# Changing a nanobody's interface with 5-hydroxyisourate hydrolase

The target was 5-hydroxyisourate hydrolase, an enzyme of uric acid breakdown.

Target sequence: MSATLSSHILDTHLGKPAADVAVTLHRVQDNGVATLLAHGTTNSDGRVTPDAWQFDTAIDSTERQLNIGRYTVTFDTQSYFDAQQLTAFYPQVVIDFVVNDASHYHVPLLLSAHGYSTYRGS

Starting nanobody: EVQLVESGGGVVQPGGSLRLSCAASGFTSSSGAMYWYRQAAGIERELIATILYSGTPSYVDSVKGRFTISRDNSENTMYLQMNSLRAEDTGLYYCARKDSSSGSYLYWGQGTLVTVSS

The site ran across the target's strands, including Leu36, His39, Thr41 and Asp76, to nearby loops and a helix carrying Gln78, Ser79 and Asp82. Residues are numbered sequentially along each chain, not by an antibody scheme.

All structures and binding outcomes here are computed predictions, untested by experiment. Each mutant was made from, and compared with, the best design so far, called the template.

## 1. Ser54 to Gly, Tyr59 to Arg

In the binder's CDR2, Ser54 made a backbone hydrogen bond to target Asp76 and lay against Gln78, while Tyr59 paired backbones with target Leu36. Changing them to Gly and Arg was predicted to weaken binding greatly, and no reliable binding mode emerged. Glycine may have loosened the loop, but neither change was tested alone.

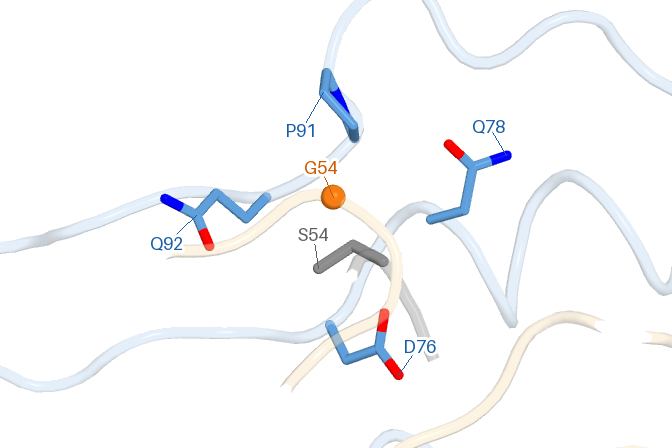
Ser54 to Gly, with the old side chain gray, the new residue orange, and target Asp76, Gln78, Pro91 and Gln92 blue. These views use one predicted model apiece and draw its polar contacts as dashes; the discussion ignores those that don't recur across predictions.

## 2. Ser104 to Asn

Ser104 in CDR3, which only grazed target Gln54, became Asn. The change was computed to be favorable and entered the template. Asn104 merely brushed target Thr41 and Ala52, so the contacts did not explain the gain.

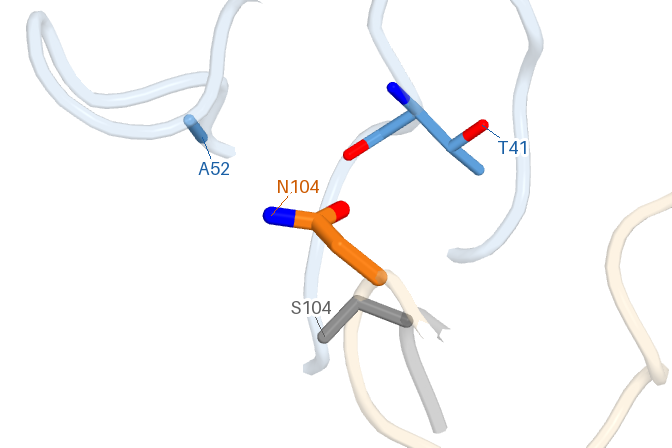
Ser104 to Asn, near target Thr41 and Ala52.

## 3. Leu106 to Tyr

Tyr replaced CDR3 Leu106, which scarcely reached target His39. Predicted affinity was essentially unchanged, and the template kept Leu. Tyr106 rested on target His39 and hydrogen-bonded to Thr41, while binder Ser100 met target Asp20. Burying a polar group has a cost, which may have offset these additions.

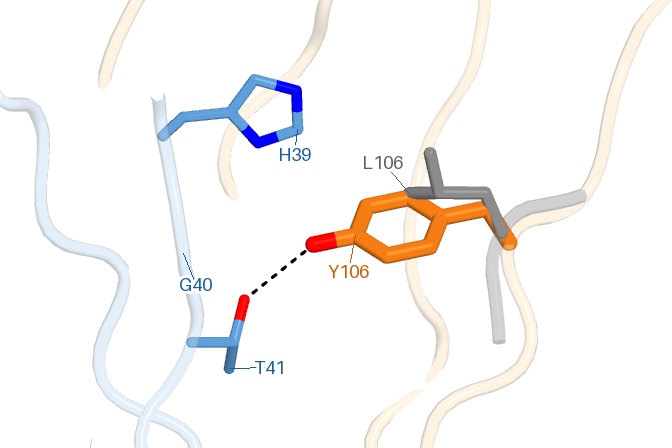
Leu106 to Tyr, beside target His39, Gly40 and Thr41.

## 4. Leu52 to Gln

Leu52 in CDR2 lay against target Asp76 and was changed to Gln. Predicted affinity fell steeply, and the nanobody could not be placed with confidence. Although aspartate is charged, this spot probably suited a nonpolar side chain better than an amide needing hydrogen-bond partners.

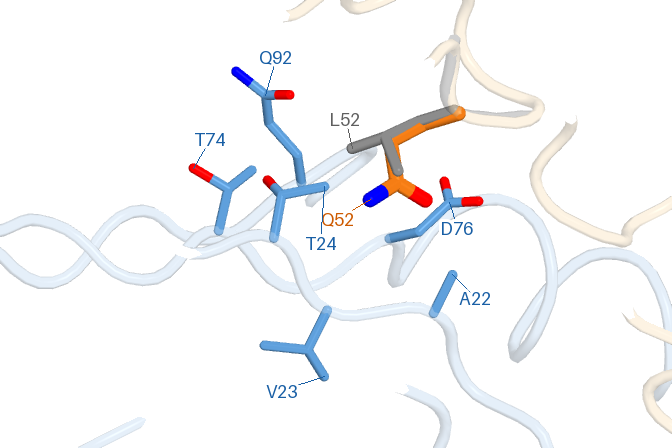
Leu52 to Gln, overlaid on the template's pose near target Thr24, Thr74 and Asp76.

## 5. Lys98 to Tyr, Leu106 to Tyr

In CDR3, Lys98 formed a salt bridge with target Asp20 and touched Thr41, while Leu106 grazed target His39. With Tyr at both positions the modelled interface improved, and this mutant became the template.

Tyr98 gave up the salt bridge but stayed against target Thr41. Tyr106 hydrogen-bonded to target His39 and Thr41 and contacted Gln54, and binder Ser100 hydrogen-bonded to target Asp20. Since Tyr106 alone had been neutral, the gain pointed to Tyr98, by itself or in partnership.

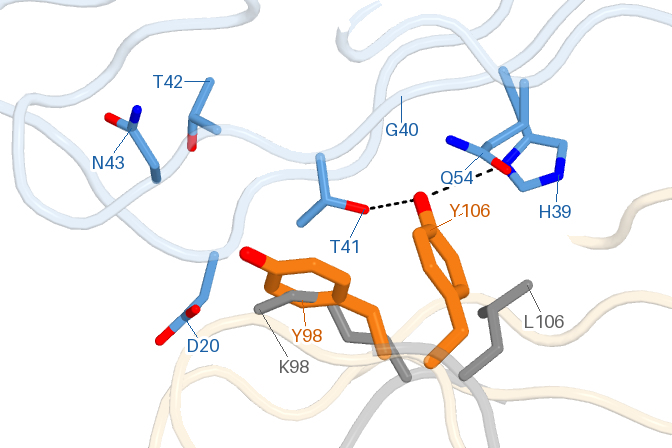
Lys98 to Tyr and Leu106 to Tyr, with target Asp20, His39, Thr41 and Gln54.

## 6. Tyr35 to Asn, Ser100 to Met

Tyr35 in CDR1 leaned on target His39, and Ser100 in CDR3 hydrogen-bonded to target Asp20. Substituting Asn and Met was predicted to be severely damaging, leaving no dependable model of the complex. Losing the ring, the serine hydroxyl or both could have been responsible.

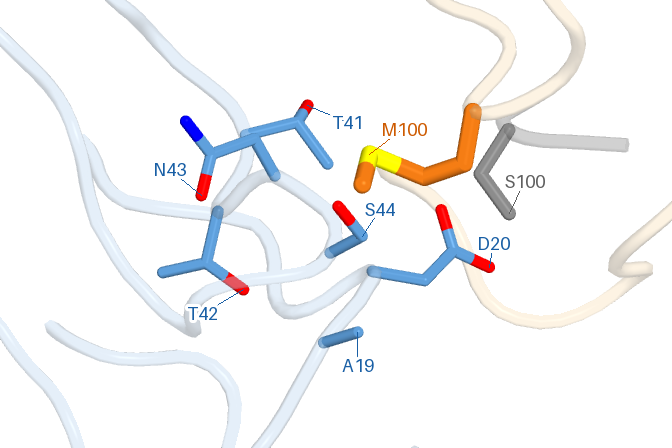
Ser100 to Met, near target Asp20, Thr41 and Asn43.

## 7. Thr50 to Met

Thr50 in CDR2, seated against target Leu36, became Met. This was computed to be unfavorable. Met50 reached target Thr24 and His39 as well as Leu36, but binder Tyr37 lost its hydrogen bond to target His39, and binder Glu44 and Arg45 let go of target Thr57. The longer side chain may have nudged the framework away.

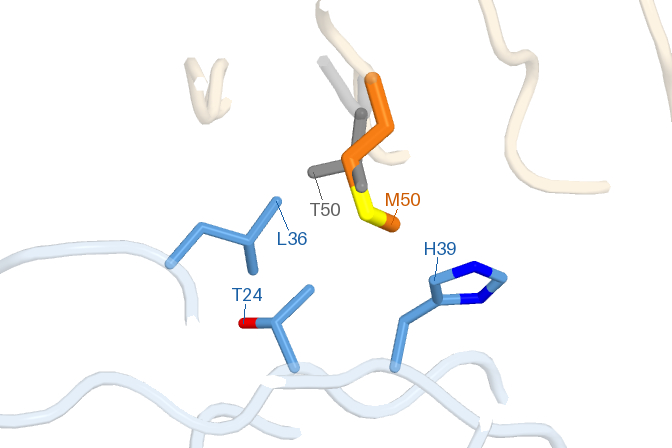
Thr50 to Met, among target Thr24, Leu36 and His39.

## 8. Ser31 to Arg, Thr56 to Ser, Ser58 to Ala, Asn104 to Lys

Ser31 in CDR1 touched target Ser79, Thr56 and Ser58 in CDR2 hydrogen-bonded to target Gln92 and His26 respectively, and Asn104 skimmed target Asn43 and Ser44. With Arg, Ser, Ala and Lys in their places, the modelled interface deteriorated sharply.

Arg31 spread over the target helix and Ser56 kept its hydrogen bond. Ala58 could not hydrogen-bond to target His26, however, and Lys104 found no stable partner. Those losses may have outweighed the added helix contact.

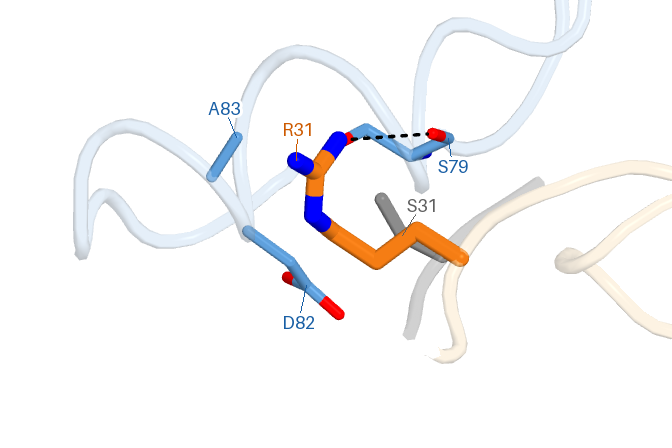
Ser31 to Arg, beside target Ser79, Asp82 and Ala83.

## 9. Tyr53 to Ala, Ser58 to Tyr, Tyr98 to Lys, Tyr106 to Phe

Tyr53 in CDR2 lay along the target helix, hydrogen-bonding to Asp82. Binder Ser58 bonded to target His26, binder Tyr98 touched target Thr41, and binder Tyr106 bonded to target His39 and Thr41. Changing them to Ala, Tyr, Lys and Phe made predicted affinity plunge. No trustworthy placement remained, plausibly because ring packing and hydrogen bonds were removed from two loops at once.

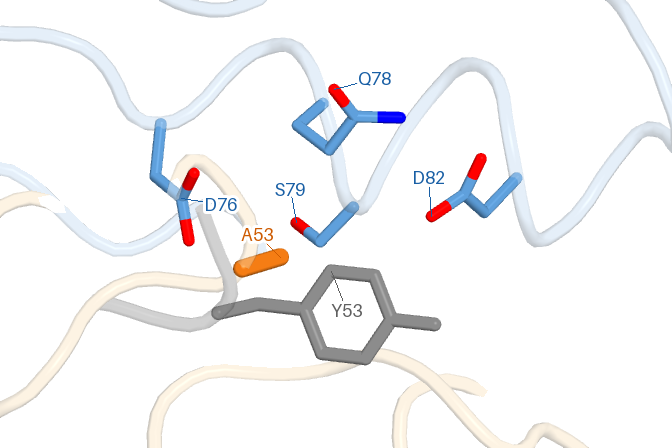
Tyr53 to Ala, with target Asp76, Gln78, Ser79 and Asp82.

## 10. Tyr35 to Asp, Tyr53 to Ala, Ser54 to Phe, Ser58 to Met

On the binder, Tyr35 met target His39, Tyr53 and Ser54 held target Asp76 and the helix, and Ser58 contacted target His26 and Leu36. The combination of Asp, Ala, Phe and Met was computed to be highly unfavorable, and its binding mode was uncertain. Removing two rings while enlarging two small residues probably spoiled the fit.

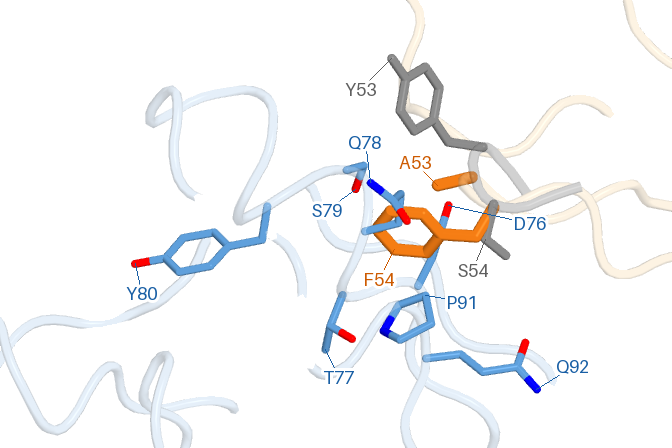
Tyr53 to Ala and Ser54 to Phe, overlaid on the template's pose near target Asp76, Gln78 and Ser79.

## 11. Ser31 to Thr, Asp99 to Asn, Tyr105 to Lys, Tyr106 to Leu

Binder Ser31 touched target Ser79. In CDR3, Asp99 and Tyr105 had no lasting contacts, while Tyr106 hydrogen-bonded to target His39 and Thr41. Introducing Thr, Asn, Lys and Leu was predicted to be advantageous, and all four passed into the template.

Thr31 stayed on target Ser79, Asn99 and Lys105 remained free, and Leu106 rested on target His39. Binder Tyr98 now lay over target His39 and Gly40 and hydrogen-bonded to the histidine, although binder Tyr59 and Ser100 lost their hydrogen bonds. The smaller Leu106 may have made room for Tyr98, but no single change could be credited.

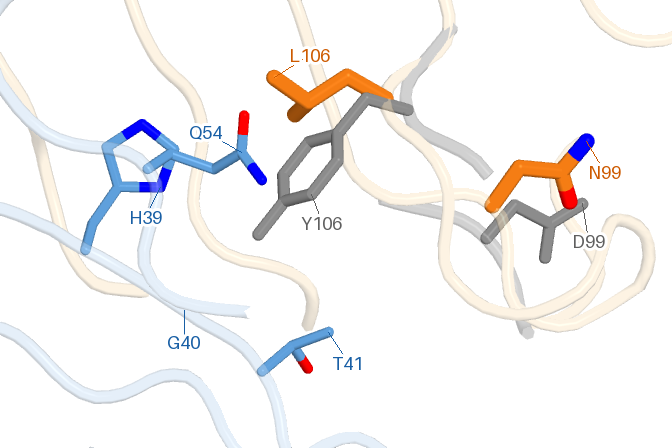
Tyr106 to Leu and Asp99 to Asn, with target His39, Gly40, Thr41 and Gln54.

## 12. Tyr98 to Lys

Binder Tyr98, now covering target His39, Gly40 and Thr41, was returned to Lys. This was predicted to weaken binding greatly. Lys98 hydrogen-bonded to target Thr41 but left His39 and Gly40 and did not recover its original salt bridge. Binder Asn104 also lost its hold on target Asp20 and Thr41. A flat ring apparently suited this strand better than a flexible, charged chain.

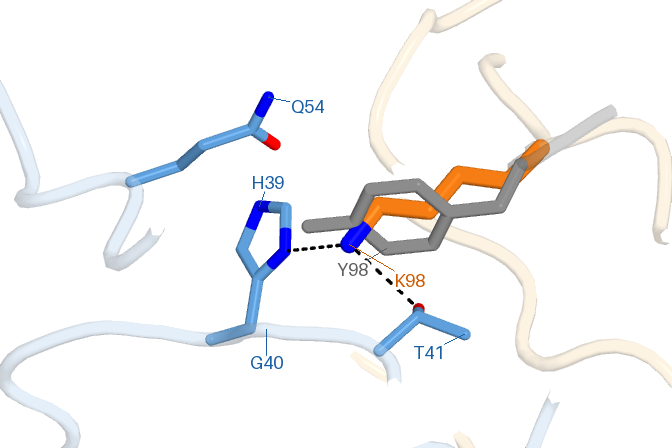
Tyr98 to Lys, beside target His39, Gly40 and Thr41.

## 13. Gly32 to Ala, Tyr98 to Lys, Gly103 to Ser, Lys105 to Tyr

Lys again replaced binder Tyr98 over target His39 to Thr41, while Gly32 in CDR1 and Gly103 and Lys105 in CDR3, none in lasting contact, became Ala, Ser and Tyr. Predicted affinity fell. Of the new residues only Lys98 engaged the target, at Thr41. The drop was milder than with Lys98 alone, so the other changes may have compensated indirectly, perhaps through the hydrogen bond that binder Tyr35 regained with target His39.

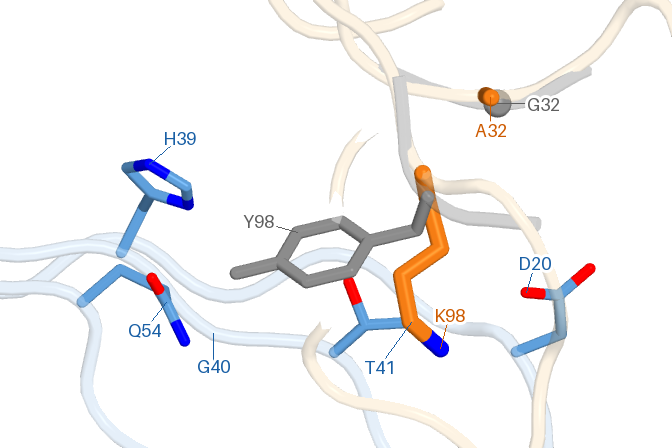
Tyr98 to Lys and Gly32 to Ala, with target Asp20, His39 and Thr41.

## 14. Leu106 to Ser

Ser replaced binder Leu106, which rested on target His39. The modelled interface deteriorated severely. Ser106 made no stable contact, and binder Tyr98 lost its hydrogen bond to target His39 and its packing against Gly40 and Thr41. New backbone bonds from binder Ser100 and Ser101 to target Asp20 did not make up for this. Leucine's bulk probably braced Tyr98.

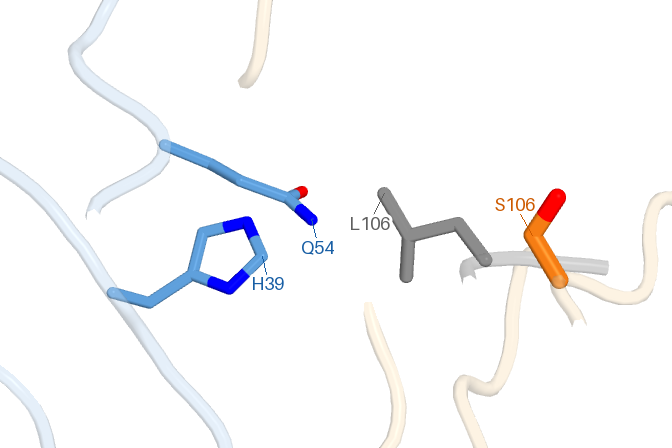
Leu106 to Ser, near target His39 and Gln54.

## 15. Gly32 to His, Leu52 to Phe

Binder Gly32 had no regular partner, and binder Leu52 sat against target Asp76. Enlarging them to His and Phe was predicted to be very damaging, with no convincing arrangement of the complex. Either ring could have crowded its surroundings.

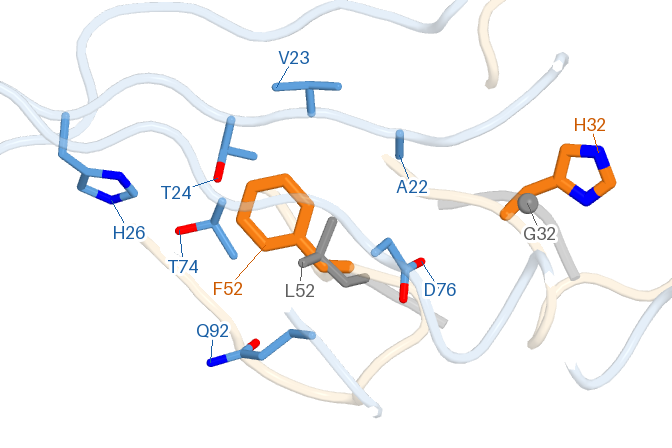
Leu52 to Phe and Gly32 to His, overlaid on the template's pose near target Thr24, His26 and Asp76.

## 16. Tyr35 to Ile, Leu52 to Ala

Binder Tyr35 and Leu52, touching target His39 and Asp76 respectively, became Ile and Ala. The pair was computed to be unfavorable. Both kept their partners, but binder Ser54 and Asn104 lost hydrogen bonds to target Asp76 and Asp20. Smaller nonpolar side chains seemed to preserve the binding mode while filling the interface less well.

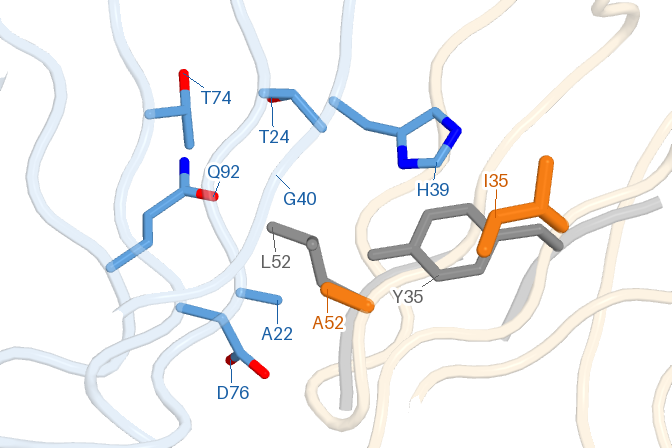
Leu52 to Ala and Tyr35 to Ile, with target Thr24, His39 and Asp76.

## The final design and what the target wants

Mutant 11 was the best design, with a confidently modelled interface computed to be far more favorable than the starting one. It carried Ser31 to Thr, Lys98 to Tyr, Asp99 to Asn, Ser104 to Asn and Tyr105 to Lys.

Final sequence: EVQLVESGGGVVQPGGSLRLSCAASGFTSSTGAMYWYRQAAGIERELIATILYSGTPSYVDSVKGRFTISRDNSENTMYLQMNSLRAEDTGLYYCARYNSSSGNKLYWGQGTLVTVSS

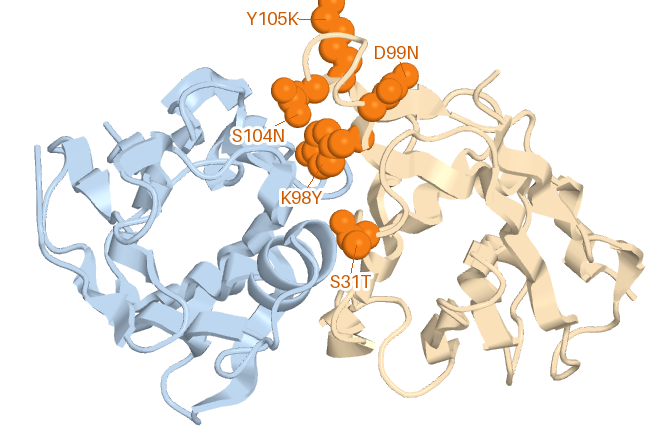
The final complex, with the target pale blue, the binder pale orange and side chains that differ from the start as orange spheres.

The predictions favored surrounding target His39 with aromatic and nonpolar side chains: binder Tyr35, Tyr37, Leu47, Tyr98 and Leu106. The clearest preferences were Tyr over Lys at position 98 and a bulky residue, Leu or Tyr, at 106. Nearby, they favored Asn over Ser at 104, where it eventually hydrogen-bonded to target Asp20.

In CDR2 they favored the original residues: a compact Thr50 on target Leu36 and a medium-sized, nonpolar Leu52 on target Asp76. Binder Tyr53 and Ser54 beside the target helix, and binder Ser58 with its hydrogen bond to target His26, also appeared worth keeping, though they were changed only in combinations.

The predictions argued against Gln at binder position 52, a small polar residue at 106 and a long one at 50. New contacts at a changed position were a poor guide on their own, especially when established ones were lost elsewhere.